# Shaping a minibinder against a HEAT repeat protein

An isoleucine on one of the target's helices sat at the heart of this site, with binder side chains closing around it and a lysine and a tyrosine flanking it in sequence. The target was a HEAT repeat domain-containing protein from a marine sediment metagenome, possibly just one domain of it.

Target sequence: MLVEHKKLRSCHTSKIYQALLTAISDKTKALEIRCRALEAAAPLSLPQVKKAITEAYQGNNSKLKISAIYAMGKNCDHCWLPTLLKELASPDTEIRYEAAEACAELGAEEAIPSLKELIADPDIDVQFAAIQALGKIGGNEAKECLEQCLDGPSEAIYQAAEQALRELETWEDPFAFKA

Starting 65-residue minibinder: SILTPEERVELRREAIENGLDEEAERILAPDEISDDDPIRLIQKILDRQIEVIAEADERLRREAA

Structure prediction before any mutation:
């Protein structure tokens, strides 16, 4: 309510941030540079950044679309949530992976049912991303999902779920921050 | 480079303010820098600022509880 933890509050007018925005829109720049500029600018709470994310997502370039999904997580604004929830069901494996990570960045409890389904995803990296996202989102529903993973046959899933539960419990135990 | 000379000065200053002076010197000192070099430094600066905000918010949540 008071402060969003993963999102910069102030509007940055520094020339260096404007240089990122210029690079994102400059089609003469290498695609990789444009993607990295978008990802680097993502935490800035600026209308121009949200516009750049939207344009990259809606465009025809698959690499820019994936970078836009990553940027939605770093922008950390709930306006992205409907899009991220849809992309958790994407036929593209890399998009499902990035959407799971972005949902974790948003702390989006609304994603927990979809993330639970991704634990059984055909791709192992998507499975791990979903488990890690549940640990970062936290809450009773996420904890129950992770505990159910401990009953499965996969040792890799068991270890990932155990690690995610340890991370979740760190947030619930204030003495975990003491040195 | 995606930066003008004025923007390089600003980037160096922002990096120093965020405890990244050695990284800034390594990245910005060469006469020729790639387009990617300043982007990586800007990303590090923003990541650092987010960490500071998150630490402050965690302290406030604990004090309110």

All structures and binding effects here came from computation, not experiment.

The binder's helix 1 lay against target K15 and that isoleucine, I16. Helix 3 ran from target K29 and R36, across L20 and Y17, to the loop holding H5 and L8. Swaps always refer to the binder, and each variant was compared with its parent, the best design up to that point.

## Helix 1 opposite K15 and I16

E10K reversed the charge of a glutamate that rested against target I16. The variant underperformed badly in silico, and no reliable binding pose emerged. A lysine here may have been repelled by nearby target K15.

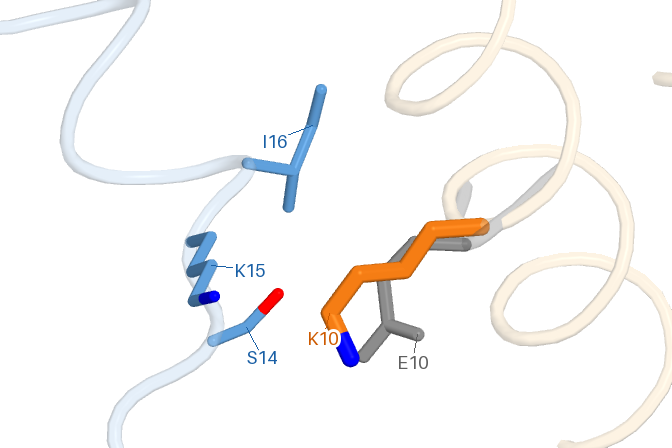
E10K beside target S14, K15 and I16, with the old side chain gray, the new one orange and target residues blue. Throughout, dashed lines are the polar contacts of just the one model drawn; some don't hold up in repeat predictions, and the text doesn't count them.

E7K made the same reversal one turn earlier, where the glutamate touched target K15 directly. It was predicted to diminish binding sharply. Again the binder could not be placed with confidence, plausibly because two positive side chains would have faced each other.

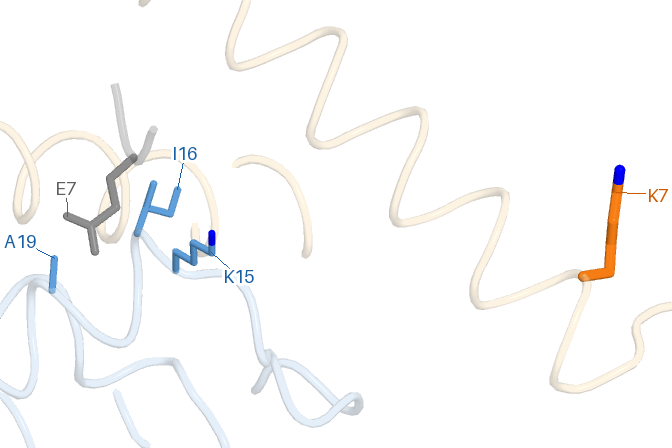
E7K, laid onto the parent's pose, with target K15, I16 and A19.

## Helix 3 from L44 to K29

L46I rearranged the branching of a leucine in contact with target Y17 and L44. The modelled interface improved, and this variant became the parent. The binder shifted, and the isoleucine kept both partners while also reaching target P43. Branching closer to the backbone apparently suited this hydrophobic patch.

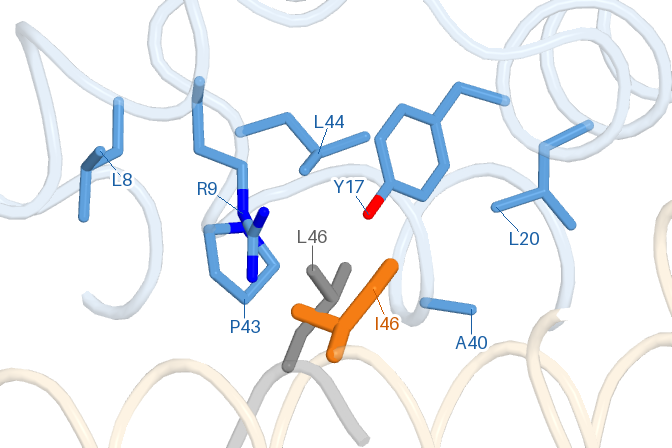
L46I among target L8, Y17, L20, P43 and L44.

D36L replaced an aspartate that formed a salt bridge with target R36. Predicted binding was essentially unchanged, so the parent stayed. In a shifted pose, the leucine lay against target E32, I33 and R36, and binder R40 no longer sat near the like-charged target R36. Extra packing and less repulsion may have offset the lost bridge.

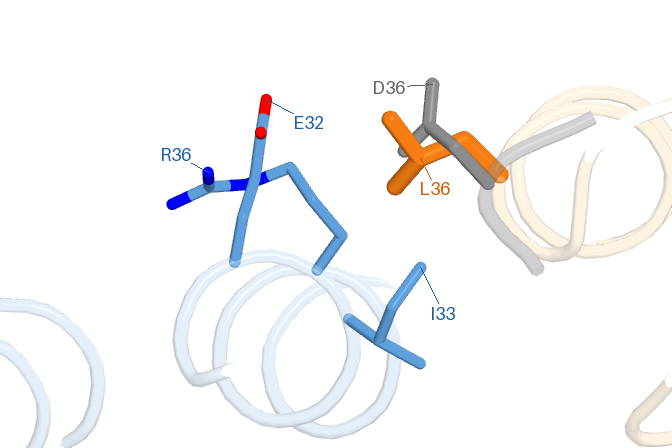
D36L with target E32, I33 and R36.

D35Y and D36N together removed two neighboring negative charges. D35 had touched target I33 and formed a salt bridge with target K29, while D36 paired with target R36. This variant underperformed in silico. Neither new side chain held a lasting contact, and binder E7 lost target K15, although binder I2 and I39 picked up target K29 and I33, respectively. Losing both bridges without local replacement packing was a likely cause, but the swaps could not be judged separately.

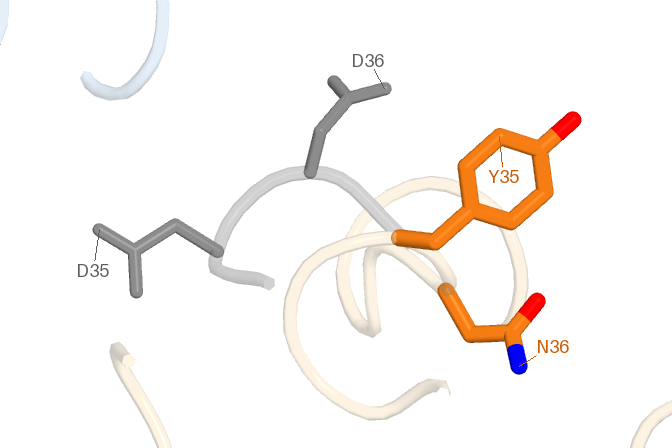
D35Y and D36N, with the old binder laid onto the new pose and no target residue near enough to draw.

## Helices 1 and 3 against the target's helices

The next variant combined E7R, at a glutamate touching target K15 and A19, with I45L, at an isoleucine that only grazed target I16. It was predicted to diminish binding severely and gave no dependable pose. The resemblance to E7K pointed to the positive charge at position 7, though I45L could have contributed.

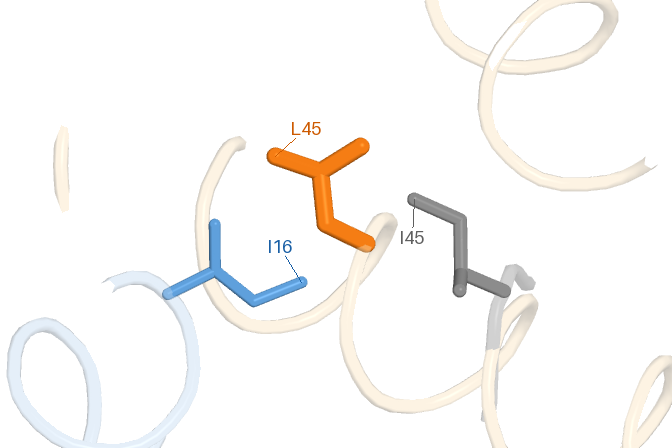
I45L, laid onto the parent's pose, near target I16.

Q43F put an aromatic ring in place of a glutamine lying against target A40. The modelled interface deteriorated greatly. The phenylalanine touched target L20, I33, R36 and A37, and binder D47 gained a salt bridge with target R36. However, the binder had moved, separating its E10 from target I16 and its D35 from target K29. The ring probably needed more room than the original arrangement offered.

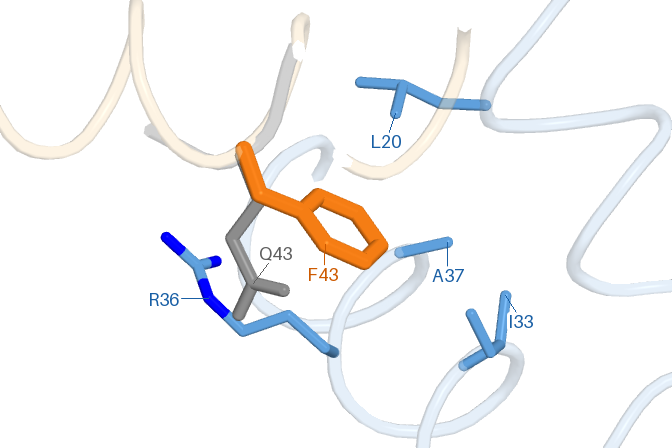
Q43F with target L20, I33, R36 and A37, the old binder laid onto the new pose.

E7Q and Q49K came as a pair. E7 had touched target K15 and A19, and Q49 had hydrogen-bonded to target Y17. The variant outperformed its parent in silico, and both swaps were carried forward. Q7 kept the old contacts and added a hydrogen bond to the backbone of target K15. K49 preserved the bond to target Y17 and also lay against target L8. Glutamine's amide can donate a hydrogen bond, and lysine offers a long hydrocarbon stem, so either or both may have helped.

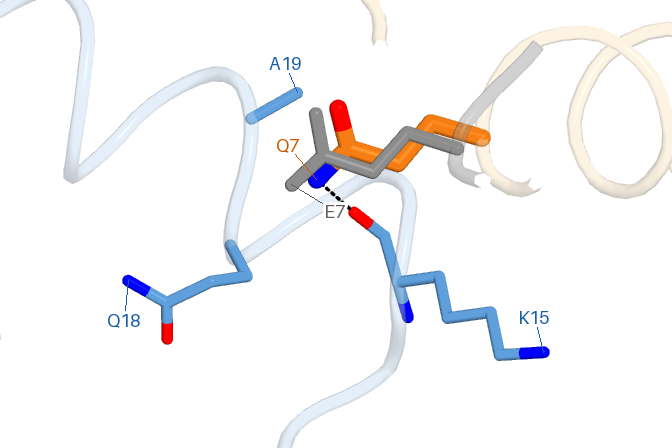
E7Q with target K15, Q18 and A19.

E14F changed a glutamate resting on target I16, while A54N changed an alanine with no stable target contact. Together they were predicted to diminish binding. F14 still touched target I16, and N54 met target H5 and hydrogen-bonded to its backbone. Elsewhere, binder Q7 lost target A19 and binder K49 lost its bond to target Y17. Those losses may have outweighed the gain, though neither swap was tested alone.

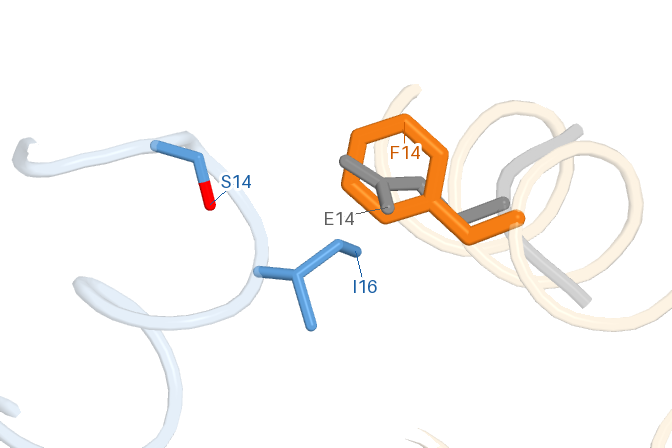
E14F beside target S14 and I16.

## The end of helix 3 and the margins of the site

L60Y altered a leucine late in helix 3 that had no consistent contact with the target. The modelled interface improved, making this variant the new parent. The tyrosine made no consistent contact either, so the contacts left the gain unexplained.

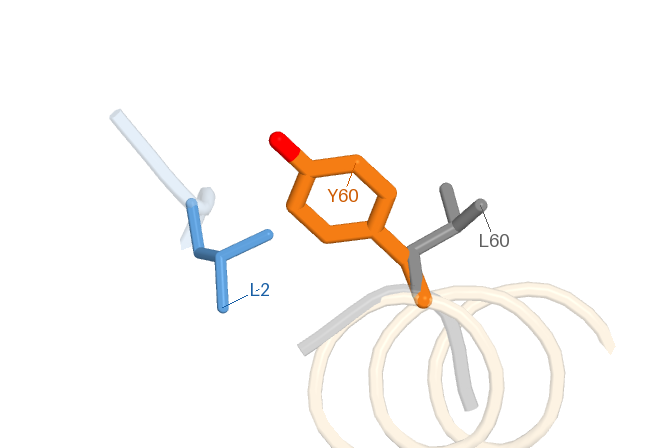
L60Y with target L2.

I50V trimmed one carbon from an isoleucine nestled among target K6, K7, L8 and P43. In silico, the variant underperformed. Valine merely brushed target P43, suggesting that isoleucine's extra reach was needed to engage these loops.

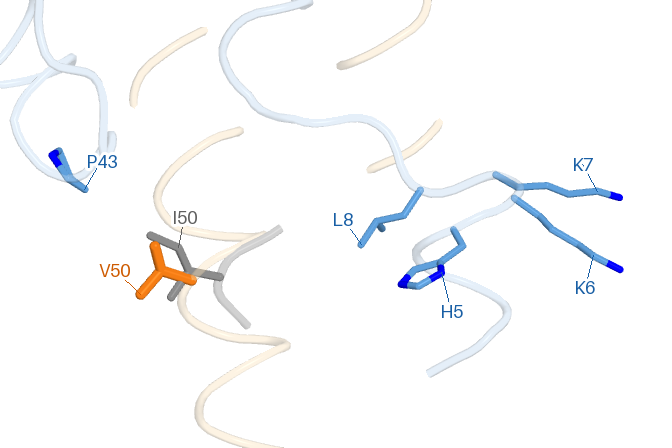
I50V with target H5, K6, K7, L8 and P43.

E14M placed a flexible, nonpolar side chain where the glutamate met target I16. Predicted binding diminished steeply. Methionine touched both I16 and Y17 of the target, but the binder lost Q7's contact with A19, D35's packing against K29 and K49's hydrogen bond to Y17. The Q7 and K49 losses echoed the E14F variant, hinting that a hydrophobic residue here disturbed the surrounding fit.

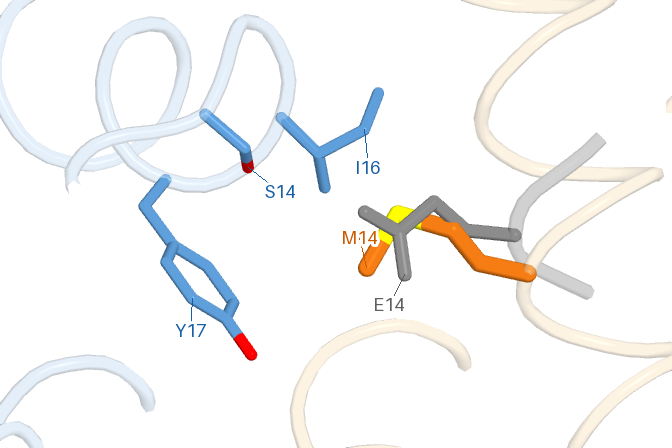
E14M with target S14, I16 and Y17.

R62P introduced proline near the binder's C-terminus, replacing an arginine with no lasting target contact. The variant performed about like its parent in silico and was not kept. The proline also stayed off the target, while binder R61 gained a contact with target F175. Proline disrupts helices, but that presumably mattered little so near the end.

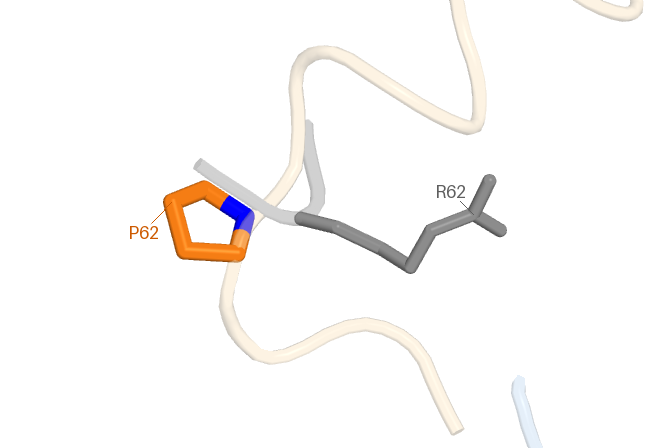
R62P, with no target residue close enough to draw.

E23D shortened a glutamate in helix 2 that made no regular contact with the target. The modelled interface deteriorated. The aspartate made none either, though binder D35 stopped packing against target K29. Aspartate is less favorable in helices than glutamate, so an indirect effect through the fold was possible, but the contacts offered no clear explanation.

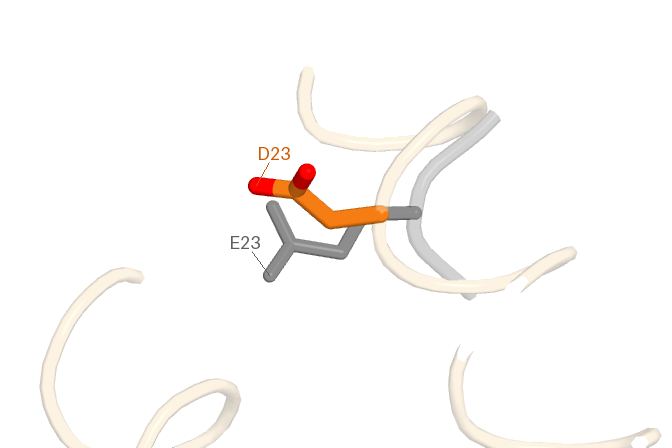
E23D, with no target residue within drawing range.

## The patch around I16, Y17 and L20

I45L was then tried alone, in a parent whose I45 sat against target I16. It was predicted to diminish binding. Leucine only skimmed target I16, and binder D35 lost its packing with target K29. Isoleucine's shape seemed the closer match, so this swap may also have played a part in the earlier result with E7R.

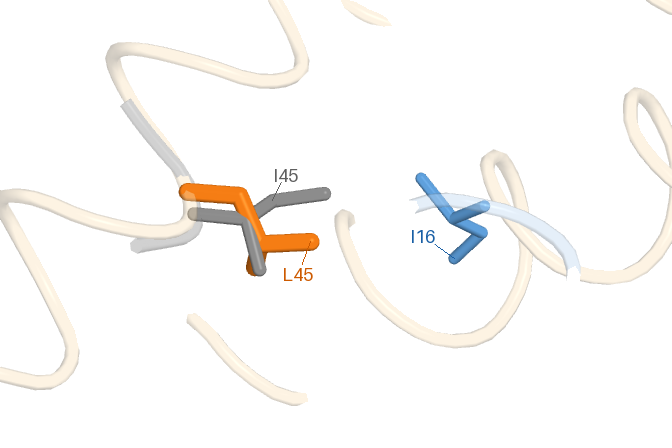
I45L next to target I16.

E14M returned alongside E22A. E14 had touched target I16, whereas E22, in helix 2, had no steady partner on the target. The pair underperformed by a wide margin in silico. M14 again reached target I16 and Y17, A22 stayed clear, and binder I39 gained target I33. Meanwhile, binder Q7 lost its packing against target K15 and A19, and binder E10 lost target K15. Since E14M alone had fared similarly, methionine was probably the main cause.

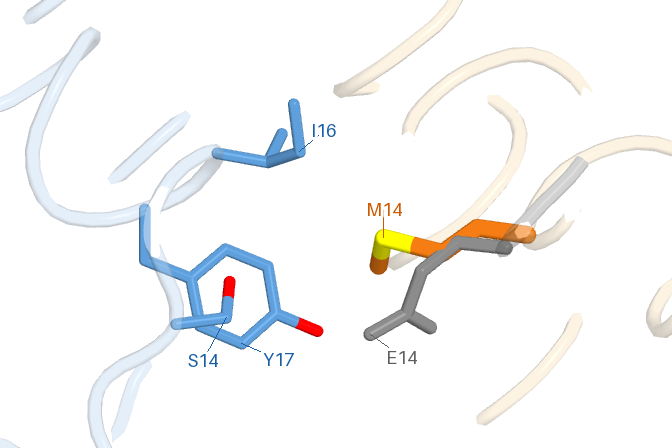
E14M with target S14, I16 and Y17.

I39Q substituted a polar amide for an isoleucine seated against target L20, R36 and A37. The modelled interface deteriorated drastically, leaving no trustworthy pose. Glutamine was likely a poor partner for the nonpolar surface of target L20 and A37, where it would struggle to satisfy its hydrogen bonds.

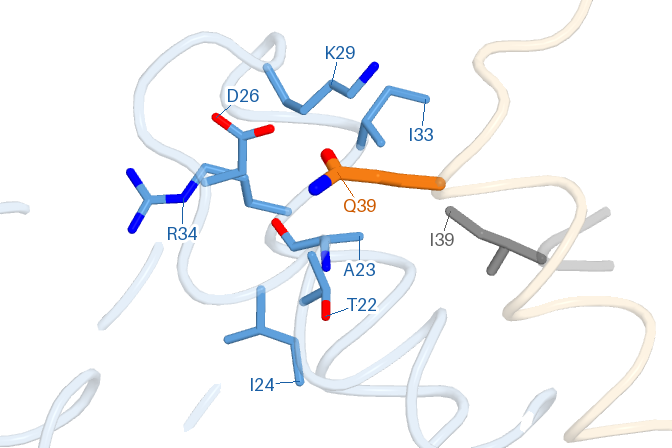
I39Q, laid onto the parent's pose, with target residues including A23, I24, K29 and I33.

K49V shortened the lysine that lay along target L8 and hydrogen-bonded to target Y17. This swap was predicted to diminish binding heavily, and the binder's position became uncertain. Unlike glutamine or lysine, valine has no side-chain group that could make that bond, and it was probably too short to reach target L8.

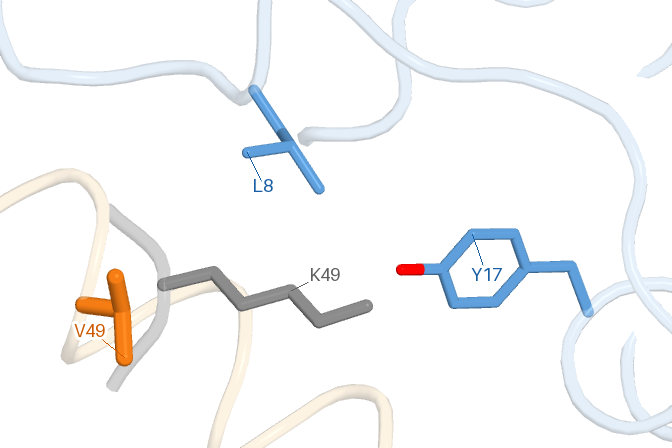
K49V, laid onto the parent's pose, with target L8 and Y17.

## The complete interface

The best design overall carried L46I, E7Q, Q49K and L60Y. It far outperformed the starting binder in silico, and its interface was predicted with confidence.

Final sequence: SILTPEQRVELRREAIENGLDEEAERILAPDEISDDDPIRLIQKIIDRKIEVIAEADERYRREAA

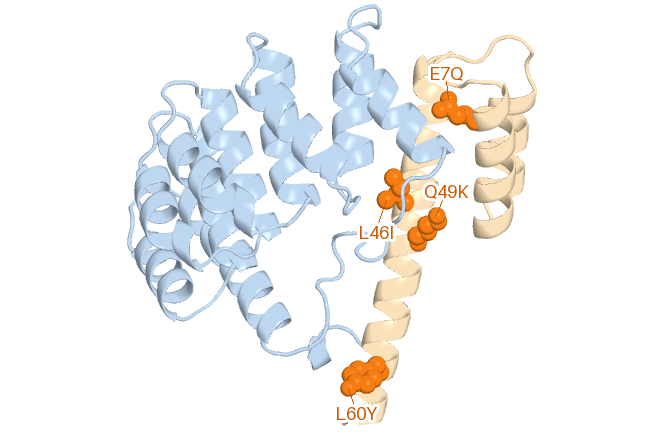
The final complex, with the target pale blue, the binder pale orange and side chains that differ from the start shown as orange spheres.

The predictions favored a hydrophobic strip of isoleucines on binder helix 3: I39 against target L20 and A37, I45 against I16, I46 against Y17, P43 and L44, and I50 against the K6 to L8 loop. Fit appeared to matter as much as hydrophobicity, since even leucine at 45 or valine at 50 lowered predicted binding.

Around that strip, they favored polar binder residues: glutamine at 7 bonding to the backbone of target K15, glutamates at 10 and 14 beside target I16, glutamine at 43 over target A40, and a long hydrogen-bond donor at 49 for target Y17. The final design kept aspartates at 35 and 36 facing target K29 and R36, although leucine was tolerated at 36. Tyrosine was preferred at 60 for no evident reason.

The changes to avoid, according to the predictions, were positive charge at 7 or 10, large hydrophobic residues at 14 or 43, a polar residue at 39, a short nonpolar one at 49, aspartate at 23, and removing both acids at 35 and 36 together.